# Editing a nanobody against a Bacteroidota antibiotic biosynthesis monooxygenase

Target monooxygenase: MNNIAHAQQQEVMVRISEIEILPQQLEEYKTILKHEAEASVRMEEGVIAIFPMFQKENPTQVRILEIYRDLQAYQSHLKTEHFLKYKTATLNMVRSLKLVDMDALDLEAATRIFIKLKQ

Starting nanobody binder, numbered sequentially: DVQLVESGGGLVNPGGSLRLSCAASGRTSDTYLSGWFRQAPGKEREFVVAILLDVPTYDAVSLEGRFTISRDNAKNTVYLQINSLRPEDTAVYYCASTSDQRVYRPGDPSFWDYWGQGTLVTVSS

In silico complex, binder last:
């Protein structure tokens, strides 16, 4: 058993945020979240992905794929101005929030998935 | 462990003002959210306002902006400025804090890790 390889793979933090947004707040929430996600990925080297998705048939059901280089990157992210602006602006728009920590099956494959969007 | 101690309560006339203080000690470097609740006689504890690090976040709609929260990081102290006091503001005021970054409903007391013992504010009728 190779515990060193498993420990290094587990240092990367992968998460799905499951969020329900109040219907009357949804359009404003989308605008705020779009700016936060863009800023986080651009400005923070340790934020690998923040990829928001909205359920097609009920867009108040939001899923955000989040990938951080490590726990320290995540903790730093929580203190950034762009995240604090997002969190404070949206606290009263959220009906429910569940943070689901995930293990990636194959992180190397992720380096190829999103680059195809440029093609 | 974090210990929170409120001060500044007392008897005030209607229309008056008070500033409450919440001094924090212990392992305070992890504090992410700080806030104030109050409990009037015969009522459930109710949320007043919170501050996320040093950015004010949210207050109860019924308070009409009369309550302002602020933070002095050098003193590890959170303040609640209460203006235009009314008899219905009479309550024990509690400060609270949490290191939990997952908070999404600050009005739910179960999200808060640490609580002070409270300071009484009495507004004469």
């Amino acid at each position: 058993m190779n515990n060193i390889a498993h420990a290094q793979q587990q240092e990367v933090m992968v998460r799905i945020s499951e969020i329900e947004i109040l219907p009357q707040q949804l359009e404003e929430y989308k605008t705020i979240l779009k700016h936060e996600a863009e800023a986080s990925v651009r400005m923070e080297e340790g934020v690998i992905a923040i990829f928001p998705m909205f359920q097609k048939e009920n867009p108040t059901q939001v899923r955000i794929l989040e990938i951080y280089r490590d726990l320290q990157a995540y903790q730093s992210h929580l203190k950034t101005e762009h995240f604090l602006k997002y969190k404070t602006a949206t606290l009263n728009m959220v009906r429910s929030l569940k943070l689901v920590d995930m293990d990636a099956l194959d992180l190397e494959a992720a380096t190829r998935i999103f680059i195809k969007l440029k093609q | 462990d974090v210990q929170l101690v409120e001060s500044g309560g007392g008897l005030v006339n209607p229309g008056g003002s008070l500033r409450l203080s919440c001094a924090a000690s212990g392992r305070t470097s992890d504090t992410y959210l700080s806030g104030w609740f109050r409990q009037a006689p015969g009522k459930e504890r109710e949320f007043v306002v919170a501050i996320l690090l040093d950015v004010p976040t949210y207050d109860a709609v019924s308070l009409e902006g009369r309550f302002t929260i602020s933070r002095d990081n050098a003193k590890n102290t959170v303040y609640l400025q209460i203006n235009s006091l009314r008899p219905e503001d009479t309550a024990v005021y509690y400060c609270a804090s949490t290191s939990d970054q997952r908070v999404y409903r600050p009005g739910d007391p179960s999200f808060w890790d640490y609580w002070g013992q409270g300071t009484l504010v009495t507004v004469s009728s």

Every structure and outcome here reflects a computed view of the interface, not a laboratory measurement.

## Design 1

Problem: How would you characterise the impact of the binder's CDR2 edit P56→G on the bound state?

Solution: The modelled bound state is destabilised. Binder P56 only grazes target T88, and the glycine version cannot be placed with confidence. Glycine may loosen the loop in a way this pose tolerates poorly. The starting design remains the running best.

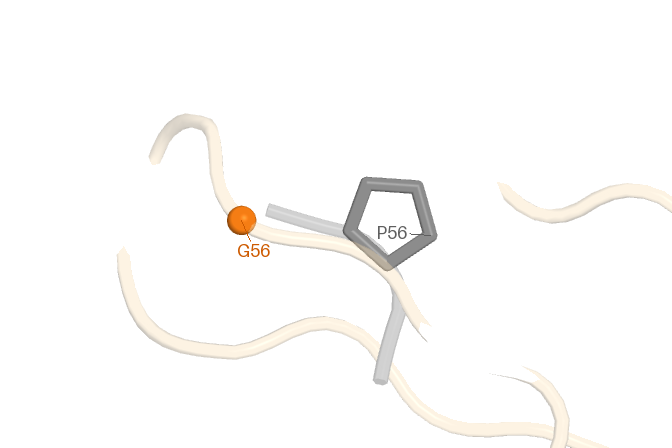
P56→G overlaid on the earlier pose, old side chain gray and new orange, with no target residue (otherwise blue) near enough to draw. Only one of the repeated predictions is pictured each time, with dashes for its possible hydrogen bonds; a bond that most other predictions lack is treated as absent in the text.

## Design 2

Problem: How is the thermodynamic favourability of binding affected by R102→E in CDR3?

Solution: It is predicted to go up. Binder R102 touches target L99 but sits near the similarly positive R15. Glutamate rests against target K98 and L99 and hydrogen-bonds to the L99 backbone, so relieved repulsion and the new bond plausibly both help. Elsewhere, binder L53 replaces Q101 against target L78, and binder V103 loses its backbone hydrogen bond to target K87. The edit is kept.

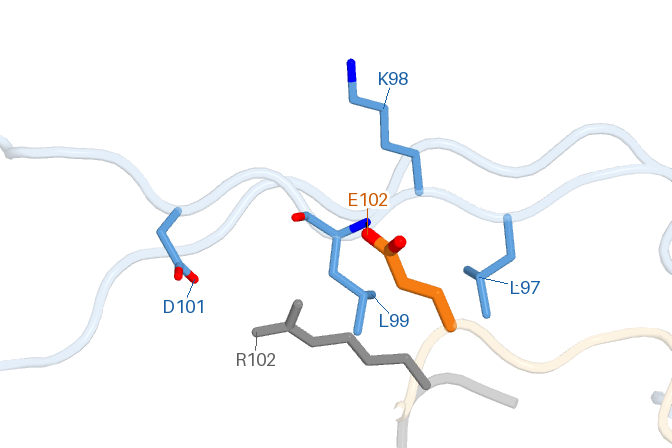
R102→E with target L97, K98, L99 and D101.

## Design 3

Problem: Do Y32→F in CDR1 and Y104→R in CDR3 undermine what the running best already does well against the target?

Solution: Yes, they severely undermine predicted binding. Binder Y32 meets target K87, while binder Y104 lies along target V94, R95, S96 and L97. No reliable pose emerges after the edits. Arginine near target R95 may be repelled, but the hydroxyl lost at binder position 32 could also matter. Both edits are dropped.

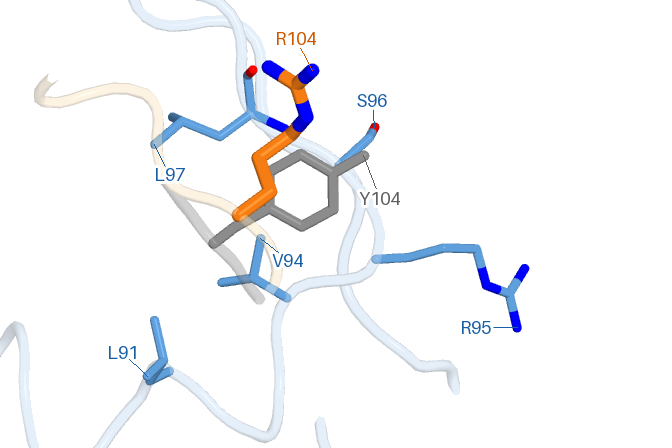
Y104→R overlaid on the earlier pose, with target L91 and V94 through L97.

## Design 4

Problem: Does V103→Y in CDR3 reduce the binder's affinity for the target?

Solution: Yes, predicted affinity decreases sharply. Binder V103 lightly brushes target K87, L91 and L97, and with tyrosine the binder's placement becomes uncertain. The current pose may lack room for a ring here. Valine stays.

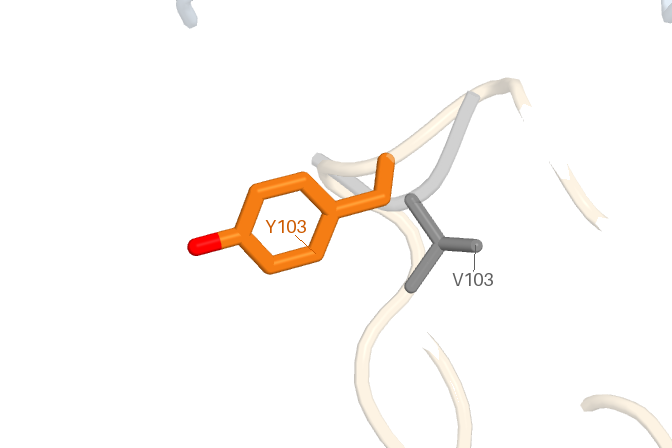
V103→Y, with no target residue close enough to draw.

## Design 5

Problem: Does binding survive the CDR2 edits L52→Y and V55→M intact?

Solution: Yes, predicted binding is about the same. Binder Y52 keeps leucine's contacts with target L84 and K87 and adds F83. Binder M55 keeps valine's contact with target L84 and adds K85 and T88. Binder V103 regains its bond to target K87 and meets L91, but binder L53 and Q101 leave target K79 and Y74 respectively. Gains and losses may cancel, and neither edit is kept.

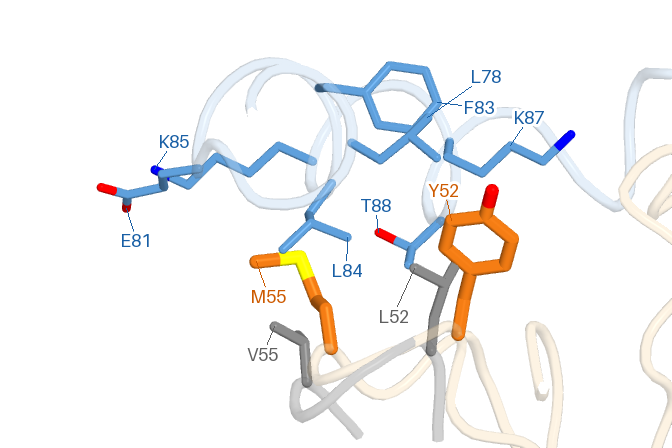
L52→Y and V55→M with target residues including F83, L84, K85, K87 and T88.

## Design 6

Problem: How would you characterise the impact of P56→G in CDR2 together with Y104→I in CDR3 on the bound state?

Solution: The modelled bound state is greatly stabilised, and the pose shifts. Where binder Y104 spans target V94 through L97, isoleucine concentrates on L97, adding a backbone-to-backbone hydrogen bond. Isoleucine favours extended backbones, which may suit pairing with this target strand. Neither proline nor glycine at binder position 56 makes steady contact.

Binder L33 and A50 now meet target L91, and A50 forms a backbone hydrogen bond to target N92. Binder L52 leaves target L84, and binder L53 leaves target L78 and K79. Although P56→G alone hurts the starting design, Y104→I is never tested alone, so the credit belongs to the pair. Both are carried forward.

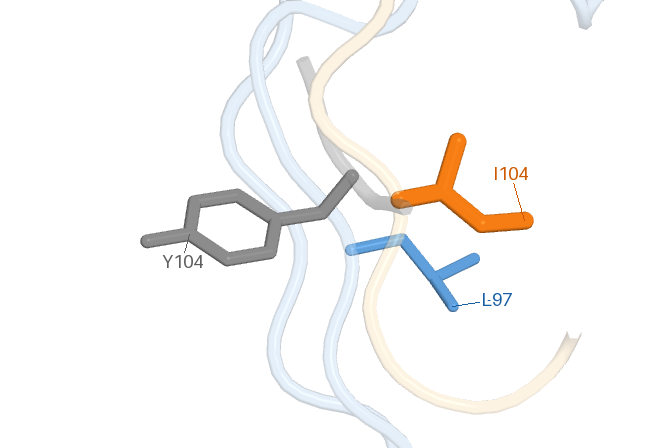
Y104→I with target L97, the old binder overlaid on the new pose.

## Design 7

Problem: How is the thermodynamic favourability of binding affected by L33→W in CDR1 and R105→E in CDR3?

Solution: It is predicted to drop steeply. Binder L33 rests on target L91 and binder R105 on target S96, whereas the edited binder finds no dependable pose. Tryptophan may crowd the leucine pair, or the charge reversal may disturb CDR3. Both edits are discarded.

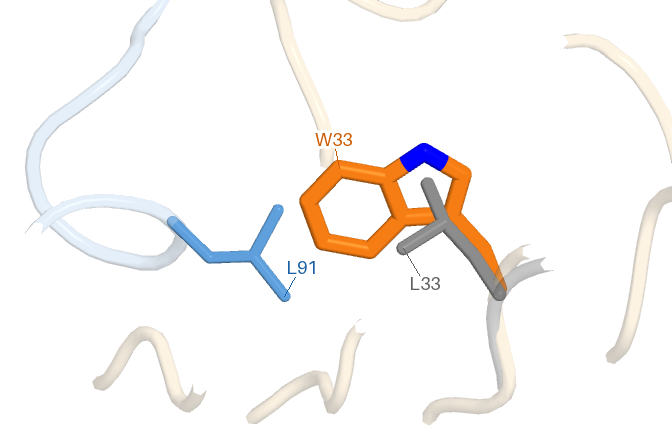
L33→W overlaid on the earlier pose, with target L91.

## Design 8

Problem: Does E102→I in CDR3 undermine what the running best already does well?

Solution: Yes, it badly undermines predicted binding. Binder E102 touches target L99 and pairs with its backbone, despite the like charge of target D101 nearby. Isoleucine removes that repulsion yet gives no convincing pose. The contacts do not explain the loss. Glutamate stays.

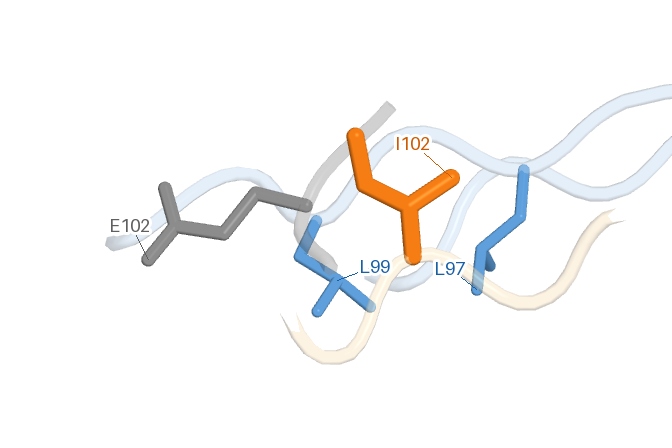
E102→I with target L97 and L99.

## Design 9

Problem: Does I51→Y in CDR2 reduce the binder's affinity for the target?

Solution: Yes, computed affinity falls a long way. Binder I51 only skims target L91, and the tyrosine version has no trustworthy placement. The larger ring may disturb the binder's own packing next to A50, which contacts the target. The edit is dropped.

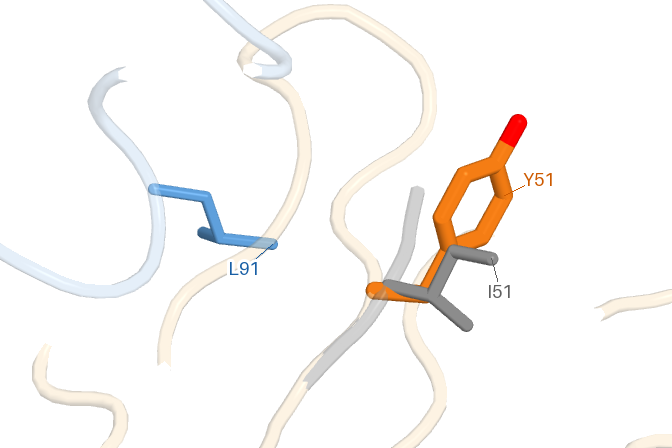
I51→Y overlaid on the earlier pose, with target L91.

## Design 10

Problem: Does binding survive V103→M in CDR3 intact?

Solution: Yes, modelled binding is essentially unchanged. Binder V103 makes glancing contact with target L97 and K98, while the longer methionine settles against K98. That firmer contact brings no evident benefit, so the running best stands.

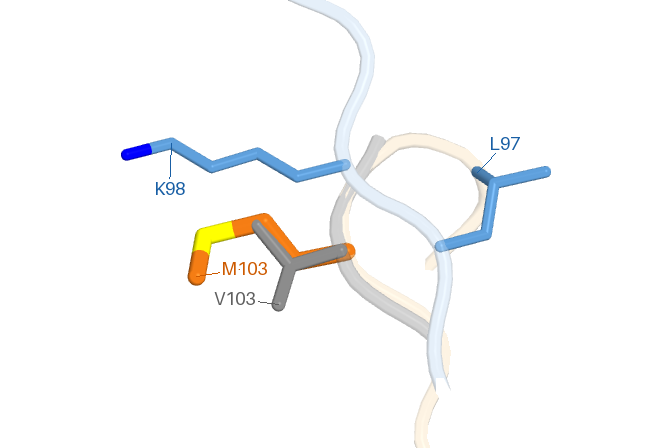
V103→M with target L97 and K98.

## Design 11

Problem: How would you characterise the impact of Y58→I in CDR2 and E102→P in CDR3 on the bound state?

Solution: The modelled bound state is strongly destabilised, leaving the pose unresolved. Binder Y58 hydrogen-bonds to the backbone of target E81 and K85 and leans on L84, K85 and T88. Isoleucine lacks its reach and hydroxyl, while proline lacks the backbone NH that binder E102 may use in pairing with target L99. Either edit could be responsible, and neither is kept.

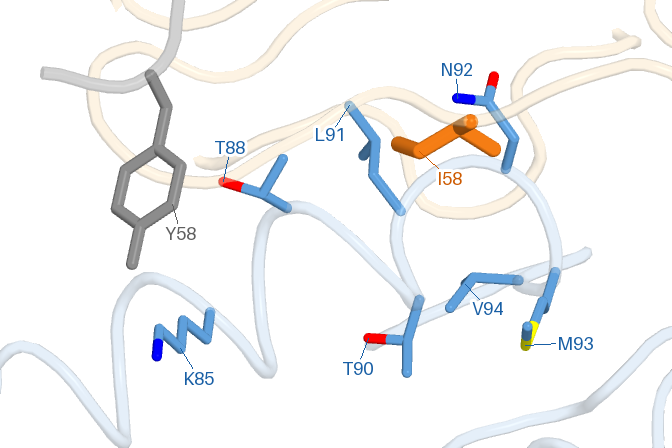
Y58→I overlaid on the earlier pose, with target residues including K85, T88, L91 and N92.

## Design 12

Problem: How is the thermodynamic favourability of binding affected by T57→N in CDR2?

Solution: It is expected to rise. Neither residue contacts the target steadily, so the effect is probably indirect, perhaps through loop shape. Binder L52 gains target T88, and binder framework residue L63 gains target Q25. Meanwhile, binder V55 and Y58 leave target L84, and Y58 also leaves target K85. The edit joins the running best.

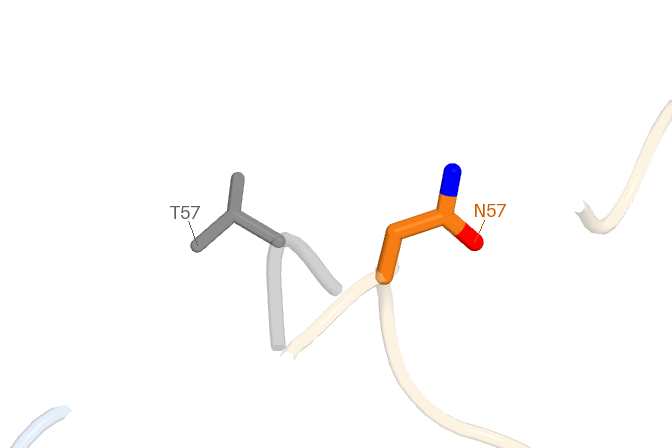
T57→N, the old binder overlaid on the new pose, with no target residue close enough to draw.

## Design 13

Problem: Do the CDR3 edits T98→A and V103→Y undermine what the running best already does well?

Solution: No, they build on it, improving predicted binding. Binder position 98 has no steady contact before or after. Binder Y103 lies against target K98, which valine only brushes, and aromatic rings generally suit lysine's long, positive side chain. The contrast with design 4 may reflect the shifted pose or the accompanying alanine. Both edits are kept, with neither credited alone.

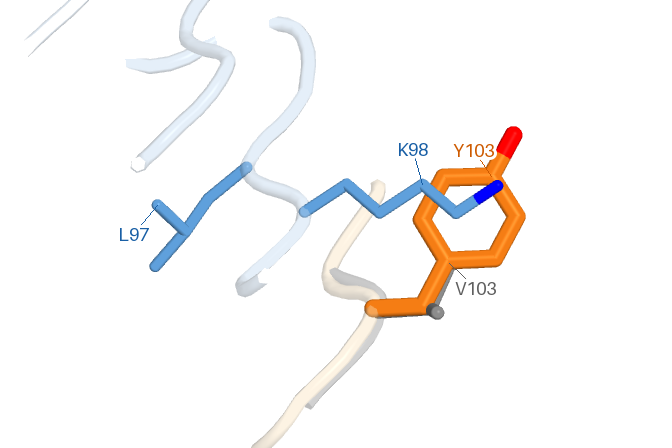
V103→Y with target L97 and K98.

## Design 14

Problem: Do Y58→H in CDR2 and E102→W in CDR3 reduce the binder's affinity for the target?

Solution: No, predicted affinity seems steady. Binder H58 retains the contact with target T88, and binder V55 returns to target L84. Binder W102 preserves both the packing and the backbone bond with target L99, suggesting that these matter more than negative charge. Neither edit is adopted.

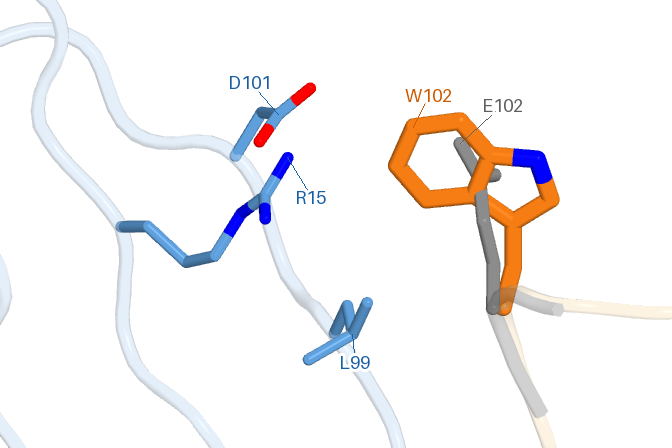
E102→W with target R15, L99 and D101.

## Design 15

Problem: Does binding survive the CDR3 edits Y103→L and I104→Y intact?

Solution: Yes, it is predicted to hold about level. Binder L103 still meets target K98. Binder Y104 keeps isoleucine's packing and backbone pairing with target L97, adds contacts with target L91 and V94, and hydrogen-bonds to the L91 backbone. The pairing therefore does not appear to require isoleucine. Binder E102 gains a salt bridge with target R15 but also approaches the negative target D101. Neither edit is kept.

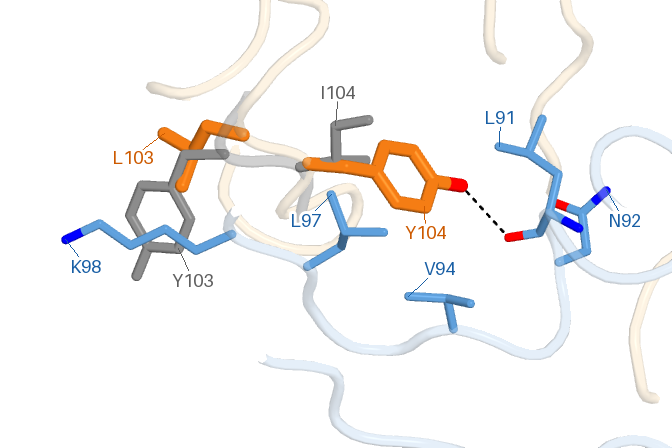
Y103→L and I104→Y with target L91, N92, V94, L97 and K98.

## The final design

Design 13 is the overall best, carrying P56→G, T57→N, T98→A, R102→E, V103→Y and Y104→I. Its interface is confidently modelled, and its predicted binding is far better than the starting design's.

Final sequence: DVQLVESGGGLVNPGGSLRLSCAASGRTSDTYLSGWFRQAPGKEREFVVAILLDVGNYDAVSLEGRFTISRDNAKNTVYLQINSLRPEDTAVYYCASASDQEYIRPGDPSFWDYWGQGTLVTVSS

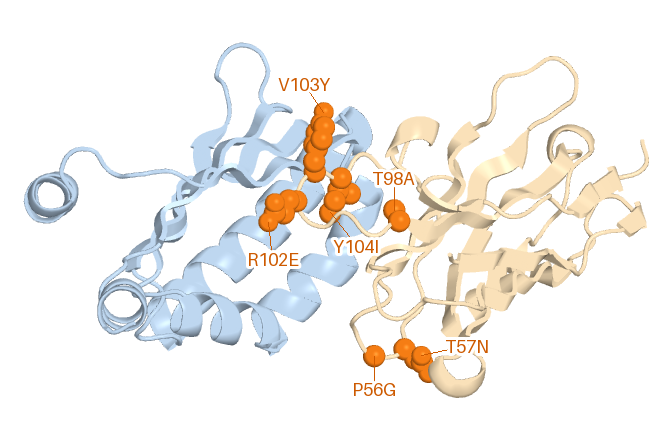
The final complex, target pale blue and binder pale orange, with side chains that differ from the start as orange spheres.

## What this target wants

The predictions favour a CDR3 that runs along target S96 through L99, with binder positions 102 and 104 bonding backbone to backbone with target L99 and L97. Binder position 102 accepts glutamate or, alongside H58, tryptophan. Position 104 accepts isoleucine or tyrosine. Between them, tyrosine or leucine covers target K98, while binder R105 meets target S96.

They also favour modest hydrophobic side chains at binder L33, A50 and L52 around helical target L91, and a ring at binder position 58 against target T88. Asparagine is preferred to threonine at binder position 57 despite making no steady contact.

The predictions argue against arginine or isoleucine at binder position 102 and tyrosine at 51. The pairs Y32→F with Y104→R, L33→W with R105→E, and Y58→I with E102→P are also disfavoured, though individual blame is uncertain. Extra contacts alone do not ensure better predicted binding, and an edit that hurts in one setting can belong to an improvement in another.